# Shaping a minibinder for a GST N-terminal domain-containing protein

This site mixes oily and aromatic patches with charged side chains. A binder must cover the former without stranding the latter away from water or a partner. The target is a GST N-terminal domain-containing protein from leotiomyceta, and the binder is a helical, 63-residue minibinder. All structures and outcomes here are predicted, and none is measured.

Target sequence: MSQYDYHLIGTNTRYSSWTARVETVLEYFQIPYTNEILPLDQARTCSPSAKFPLLRCHSLCITINDSLAIVEFLADRNPHLHLWPSDPALRALARSATAEMHSGFMTLRSTFHTNFIAKYTERVAQDQDEGFLFGKFSIADAWFWPVLWRFRTYNLPLDNVTPEALEWMEKMWSDPLVKKLVYGFYRQAEDPKTRIEKYEGLFAEEGVVYETFPEDWVFTVSTGA

Starting binder: MTIAEEIEEKMLKLAKEGGTPEELLKELYRKAQENPGDAEVTFKVAVLMDEVFNDYEFFGKFS

Folding the sequences together gives this model.
Amino acid sequence: MSQYDYHLIGTNTRYSSWTARVETVLEYFQIPYTNEILPLDQARTCSPSAKFPLLRCHSLCITINDSLAIVEFLADRNPHLHLWPSDPALRALARSATAEMHSGFMTLRSTFHTNFIAKYTERVAQDQDEGFLFGKFSIADAWFWPVLWRFRTYNLPLDNVTPEALEWMEKMWSDPLVKKLVYGFYRQAEDPKTRIEKYEGLFAEEGVVYETFPEDWVFTVSTGA
Amino acid sequence: MTIAEEIEEKMLKLAKEGGTPEELLKELYRKAQENPGDAEVTFKVAVLMDEVFNDYEFFGKFS
Repeated sequence: MSQYDYHLIGTNTRYSSWTARVETVLEYFQIPYTNEILPLDQARTCSPSAKFPLLRCHSLCITINDSLAIVEFLADRNPHLHLWPSDPALRALARSATAEMHSGFMTLRSTFHTNFIAKYTERVAQDQDEGFLFGKFSIADAWFWPVLWRFRTYNLPLDNVTPEALEWMEKMWSDPLVKKLVYGFYRQAEDPKTRIEKYEGLFAEEGVVYETFPEDWVFTVSTGA
Repeated sequence: MTIAEEIEEKMLKLAKEGGTPEELLKELYRKAQENPGDAEVTFKVAVLMDEVFNDYEFFGKFS
């Protein structure tokens, strides 16, 4: 098998969380791959009918064109890495939550909410609990990870968010492997060819202030006075 | 029906009526800020924002 059996084709994570979800899985589990990041407008020209990301597997001579299909393929190819939880019940629940997120609001009602996280934490054995949704990091964490970006991007209120949800937010933003991935996303964003002027001014006329967070920013569960 | 469920239903209606991703994001932002004590609304809004327009600025903050 070649050193680079997988080639990921996607867009800048500044503008595409679906590419970021697959990249998160590849990076967290240290699966070797080459990466091709295209500007958003060039990516749409290159694949006007296909969704990004795409994963090419050279040894099988195939290209996989759905982010969830890609990570299931990676899970099948790498069973020893446990991209899904090892426990069969947690694995089924992780897949269920991930599939629901993947299907979008136009087709299914979302069950991801503050009590949802607490339910899964209760089922995790203490010696398996590393602070992720189902104990150890899995595809489910990668799928819900971009939702956490919306909390920061849009300054969403955190009043009455459960301790378990706040702890998961803190874990995701502070985990060393996740932080390494975030540093990489900031390097992608430095390329001026990928900026889209329309999106940079989306809220400008409504008294909203935009600012860029530092790349070493973390979320910390605050203790109340 | 919860406030979060009402928001989801309203956003679906706006999308079917031809609402742009930008219009949907602005409405979602407004709904979250109008219900700051309701964590279920906050989480619902975050999920809907990610599903409606996930091609926007990743690491910025709007306030």

Each variant is made from the running best and compared with it.

## F53I

Q: Binder Phe53, in helix 3, rests against target Tyr199. Does binding drop after F53I?

A: No, predicted binding rises, and this becomes the running best. The binder shifts, and its Ile53 meets target Tyr15, Arg150 and Tyr154. A compact, branched side chain probably fits among them better than a ring.

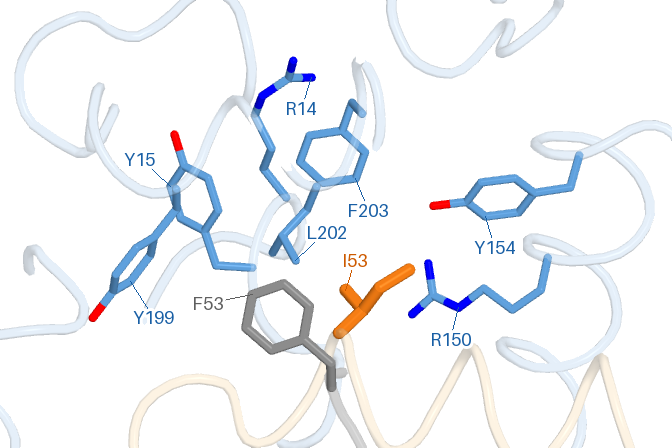
F53I near target Tyr15, Arg150, Tyr154 and Tyr199, with the old side chain gray, the new one orange and target residues blue. In every panel, a dashed line is a polar contact in that particular model; a bond that most other predictions lack is treated as absent in the text.

## P21H + L25H + P36L + L48V

Q: Binder Pro21 and Leu25 in helix 2 touch target Leu202, loop residue Pro36 meets target Pro157, and Leu48 in helix 3 meets target Phe105. What happens when all four are replaced?

A: Predicted binding falls sharply, and the variant is dropped. No reliable complex emerges. Disturbing several nonpolar contacts may be responsible, but no single replacement can be blamed.

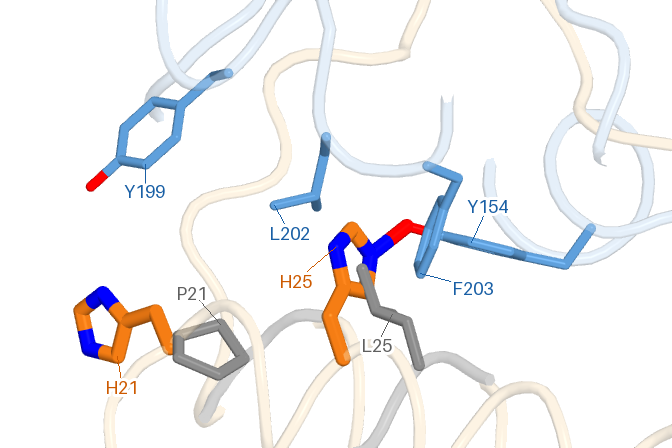
L25H and P21H beside target Tyr154, Tyr199, Leu202 and Phe203.

## I3L + E22A + L25V + Y29R

Q: Binder Ile3, in helix 1, has no stable target contact. In helix 2, Glu22 touches target Gly201 and Leu202, Leu25 touches target Leu202, and Tyr29 touches target Tyr154. Are these replacements bad news?

A: No, they are good news for predicted binding, and all four carry forward. Binder Arg29 forms a salt bridge with target Glu205 and hydrogen bonds to the target backbone at Tyr154, Glu206 and Gly207. Binder Val25 adds target Tyr154, while Ala22 keeps only target Gly201 and Leu3 stays uninvolved. The arginine network is a plausible contributor, though not isolated here.

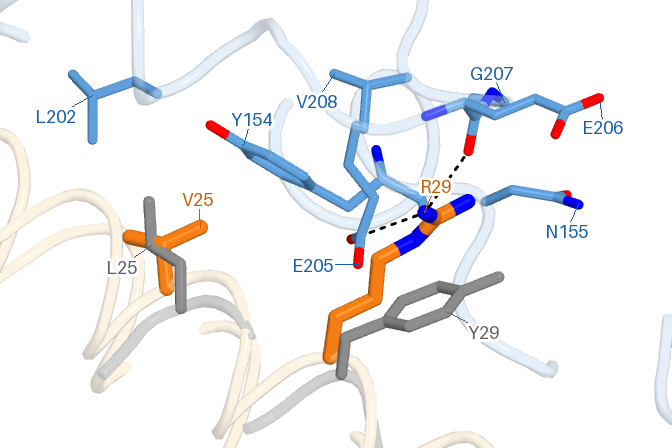
Y29R and L25V with target Tyr154, Leu202, Glu205, Glu206 and Gly207.

## F62L

Q: Binder Phe62, in helix 4, has no lasting target contact in the running best. Does binding drop after F62L?

A: No, it is predicted to stay about level, and the running best stands. Binder Leu62 also finds no partner, which may explain the indifference.

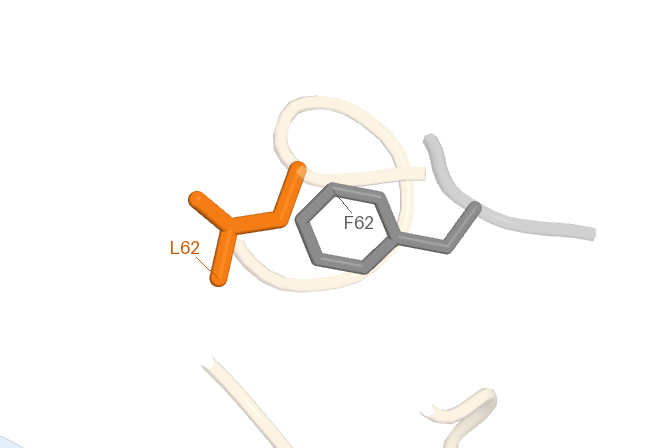
F62L, with the old binder overlaid on the new pose and no target residue close enough to draw.

## L12I + A32G + Y56H + K61F

Q: Binder Leu12 in helix 1 touches target Phe105 and Met106, and Ala32 in helix 2 grazes target Leu156 and Pro157. In helix 4, Tyr56 contacts target Tyr199, Leu202 and the Lys198 backbone, while Lys61 sits near the like-charged target Arg44. What happens to binding in this variant?

A: It is predicted to fall steeply, so nothing is kept. The binder moves, and its His56 holds no stable contact. Binder Ile12 meets target Phe105 and Leu108, while binder Gly32 and Phe61 only brush the surface. Losing the tyrosine's contacts is one possible cause.

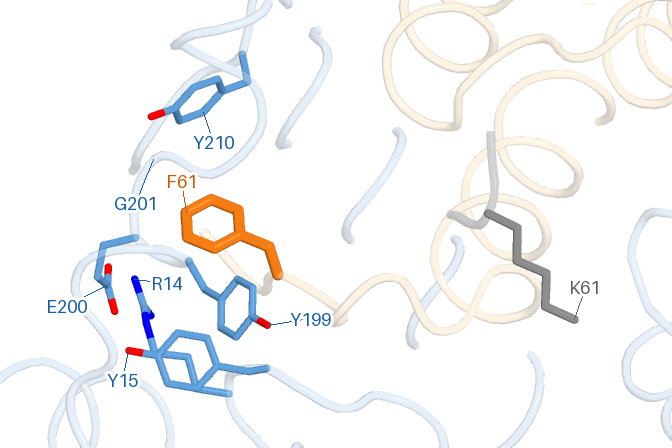
K61F near target Arg14, Tyr15 and Tyr210, with the old binder overlaid on the new pose.

## V47T

Q: Binder Val47, in helix 3, lies against target Met101 and Val147. Is V47T bad news?

A: Yes, predicted binding is far weaker, and valine stays. Binder Thr47 keeps only target Met101, and the pose shifts. The two side chains are similar in shape, so the likely cost is a hydroxyl in oily surroundings.

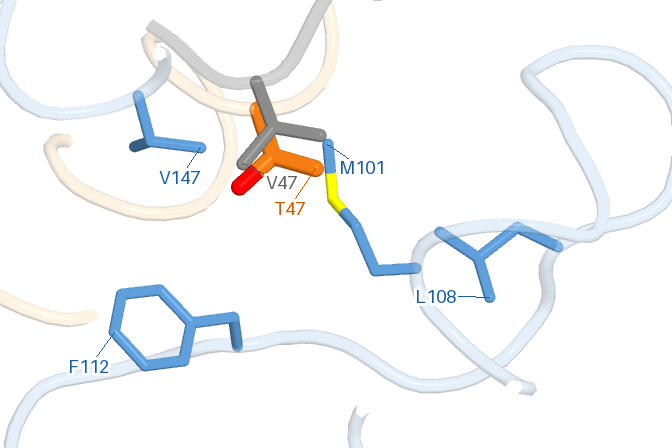
V47T among target Met101, Leu108, Phe112 and Val147.

## A32I

Q: Binder Ala32 just reaches target Leu156 and Pro157. Does binding drop after A32I?

A: Yes, the predicted drop is large, and alanine stays. Binder Ile32 presses on target Pro157, the pose changes, and binder Arg29 loses its salt bridge. The added bulk may push helix 2 out of place.

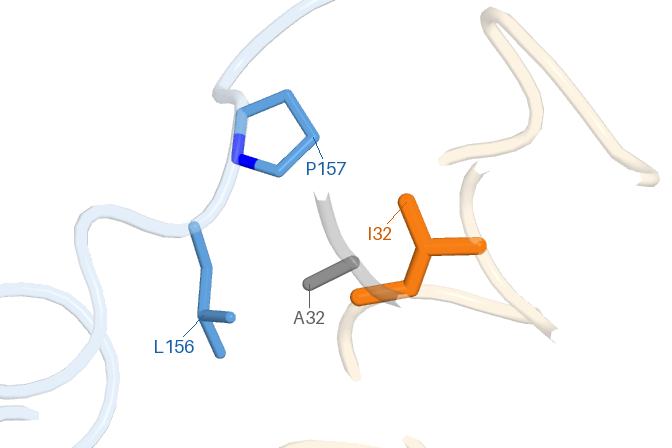
A32I beside target Leu156 and Pro157.

## D50N

Q: Binder Asp50, in helix 3, forms salt bridges with target Arg21 and Arg150 and a hydrogen bond with target Ser17. What happens with D50N?

A: Binding is expected to weaken, so aspartate stays. Binder Asn50 touches target Val147 and hydrogen bonds to target Arg150, but both salt bridges vanish. A neutral amide probably serves two arginines less well than a carboxylate.

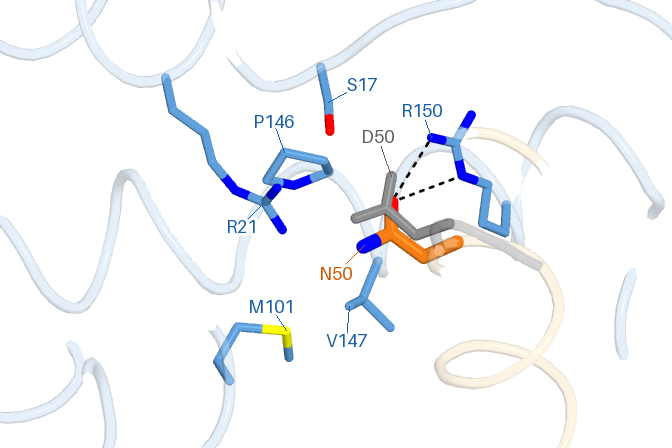
D50N with target Ser17, Arg21, Val147 and Arg150.

## F43A

Q: Binder Phe43, in helix 3, nestles among target Phe116, Phe151, Val161 and Met169. Is F43A bad news?

A: Yes, modelled binding declines, and phenylalanine stays. Binder Ala43 touches only target Thr114. A methyl group likely leaves this hydrophobic pocket underfilled.

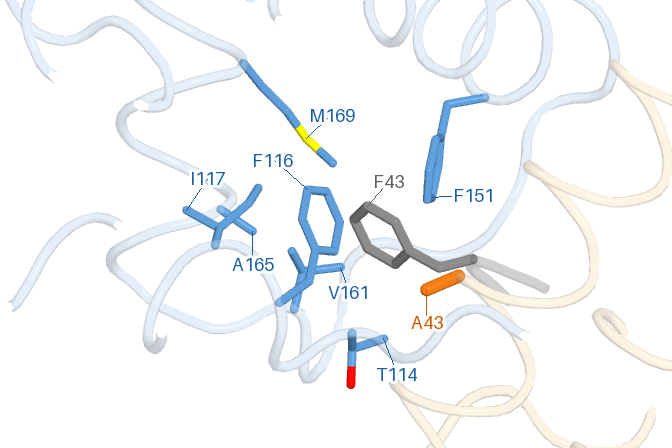
F43A among target Thr114, Phe116, Phe151, Val161 and Met169.

## M11R + A15H + E51D + Y56F

Q: In helix 1, binder Met11 grazes target Phe105 and binder Ala15 rests on it. Binder Glu51, in helix 3, hydrogen bonds to that residue's backbone, as binder Tyr56 does to the backbone of target Lys198. Does binding drop after these replacements?

A: Yes, predicted binding drops greatly, and the variant is discarded. In a shifted pose, binder Arg11, His15 and Asp51 lack stable contacts, while Phe56 meets target Tyr15 and Tyr199. Uncovering target Phe105 may matter, but the effects cannot be separated.

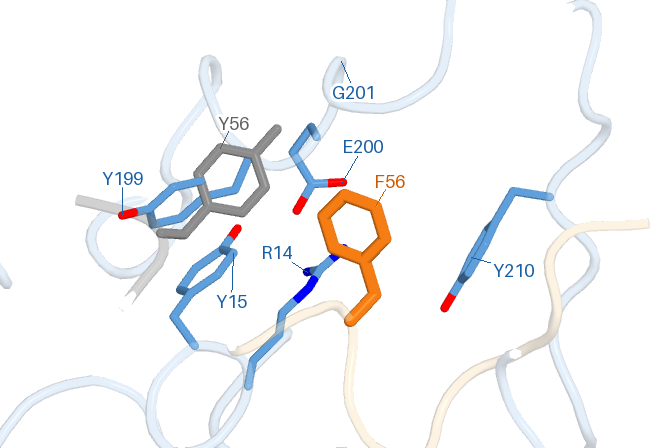
Y56F near target Tyr15 and Tyr199, with the old binder overlaid on the new pose.

## F59L

Q: Binder Phe59, in helix 4, leans on target Phe105. What happens with F59L?

A: Binding is predicted to rise, giving a new running best. Binder Leu59 lies against target Tyr199 instead, and binder Phe43 gains target Phe112 and Thr114. Leucine may let helix 4 settle more comfortably.

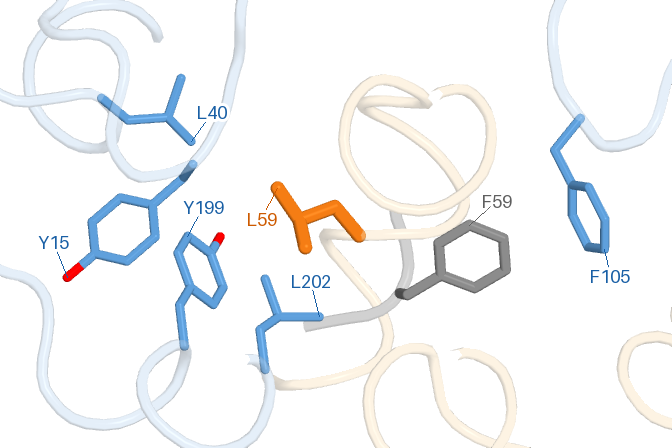
F59L with target Tyr15, Phe105, Tyr199 and Leu202.

## A32Y

Q: Binder Ala32 still sits lightly against target Leu156 and Pro157. Is A32Y bad news?

A: Yes, the prediction is far poorer, and alanine stays. The binder can no longer be placed reliably. As with isoleucine, there seems to be too little room.

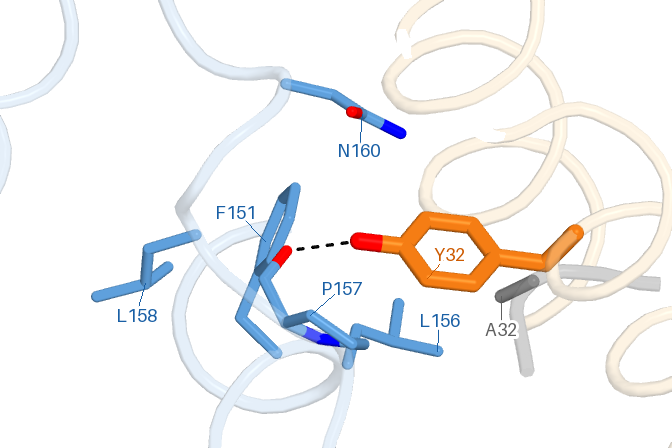
A32Y near target Phe151, Leu156 and Pro157.

## M11L + K26N + D55I + S63N

Q: Binder Lys26, in helix 2, lies against target Glu205. Binder Met11 skims target Phe105, loop residue Asp55 skims target Phe105 and Met106, and terminal Ser63 brushes target Lys198. Does binding drop when all four change?

A: Yes, predicted binding drops heavily, and none is kept. With no dependable pose, the contacts cannot explain why.

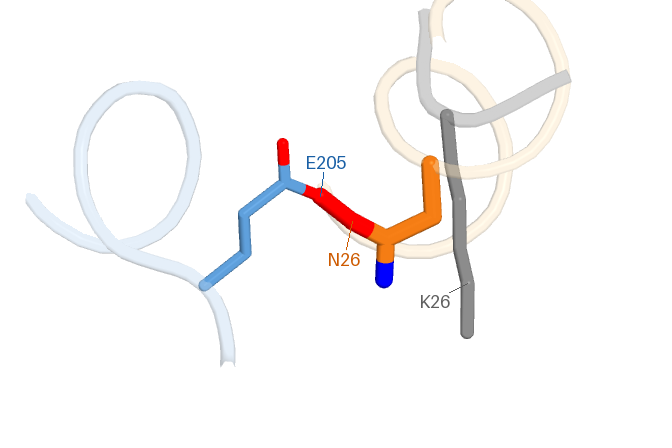
K26N beside target Glu205.

## R29I

Q: Binder Arg29 pairs with target Glu205 and bonds to the target backbone at Tyr154, Glu206 and Gly207. What happens with R29I?

A: Computed binding falls sharply, so arginine stays. Binder Ile29 retains only packing against target Tyr154, suggesting that the polar network gives this position much of its value.

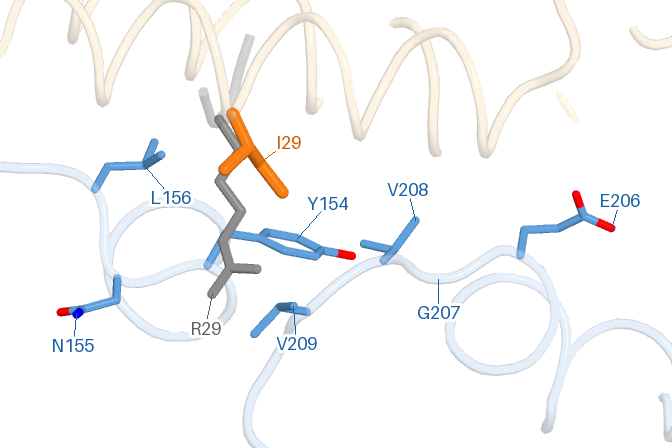
R29I with target Tyr154, Glu206 and Gly207.

## P21E + A39R + M49G + F62Y

Q: Binder Pro21 grazes target Leu202, and binder Phe62 now touches target Tyr199 and Leu202. In helix 3, Ala39 meets target Val161, while Met49 spans target Arg150, Tyr154 and Leu156. Are these replacements bad news?

A: Yes, predicted binding is much worse, and the running best stands. No trustworthy pose appears. New charges beside nonpolar residues, or a helix-loosening glycine, could each contribute.

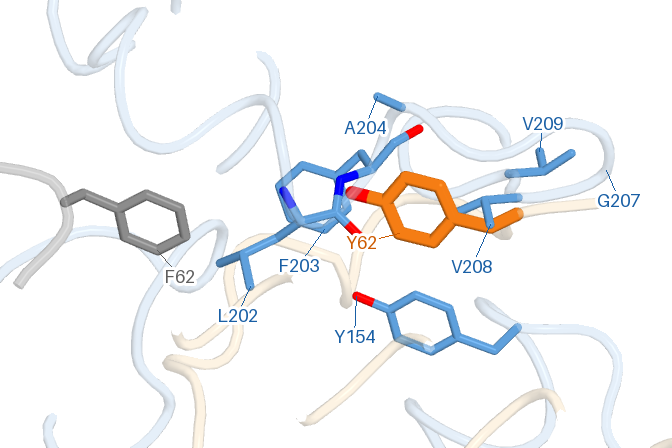
F62Y near target Tyr154, Leu202 and Phe203, with the variant overlaid on the earlier pose.

## E51Q

Q: Binder Glu51 now rests on target Phe105 and forms a salt bridge with target Arg109. Does binding drop after E51Q?

A: Yes, a large drop is predicted, and glutamate stays. Binder Gln51 touches target Met101, Gly104 and Phe105 and bonds to the Met101 backbone. The salt bridge is gone, as is that of binder Arg29, so the charge may help position the whole binder.

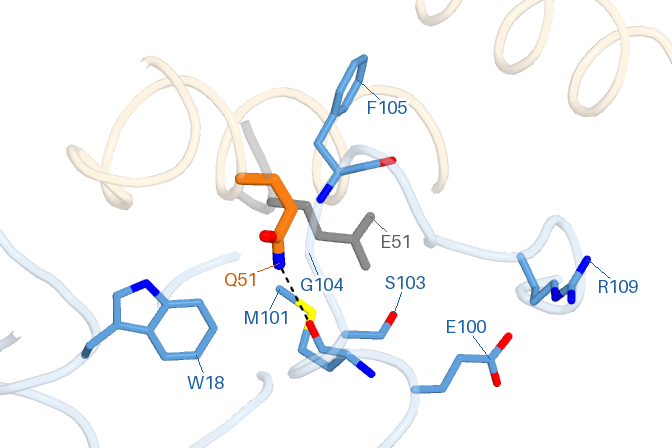
E51Q with target Met101, Gly104, Phe105 and Arg109.

## What this target wants from a binder

The best design carries I3L + E22A + L25V + Y29R + F53I + F59L. It is predicted to bind far better than the start, with a confidently modelled interface.

Final binder: MTLAEEIEEKMLKLAKEGGTPAELVKELRRKAQENPGDAEVTFKVAVLMDEVINDYEFLGKFS

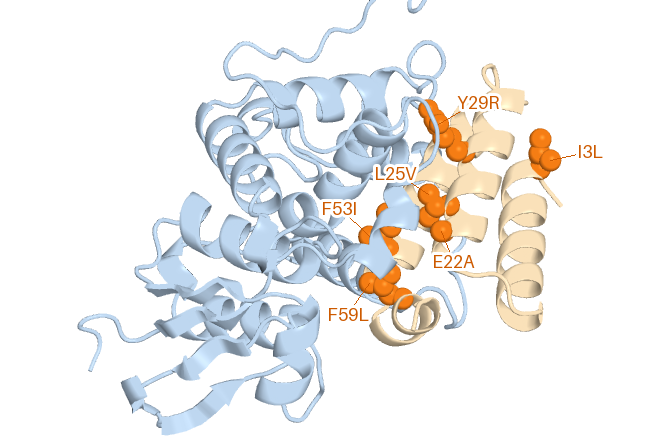
The final complex, with the target pale blue, the binder pale orange and side chains that differ from the start as orange spheres.

The predictions favor a binder whose helix 3 combines nonpolar packing with paired charges. That means a large hydrophobe at position 43 near target Phe151 and Met169, a nonpolar valine at 47, and a compact isoleucine at 53. Binder Asp50 and Glu51 supply negative charge for target Arg21, Arg150 and Arg109.

On the binder's other helices, they favor arginine at 29 to reach target Glu205 and nearby backbone, a small alanine at 32, and leucine over phenylalanine at 59. They argue against bulk at 32, a hydroxyl at 47, trimming 43 to alanine, and removing the charge at 29, 50 or 51.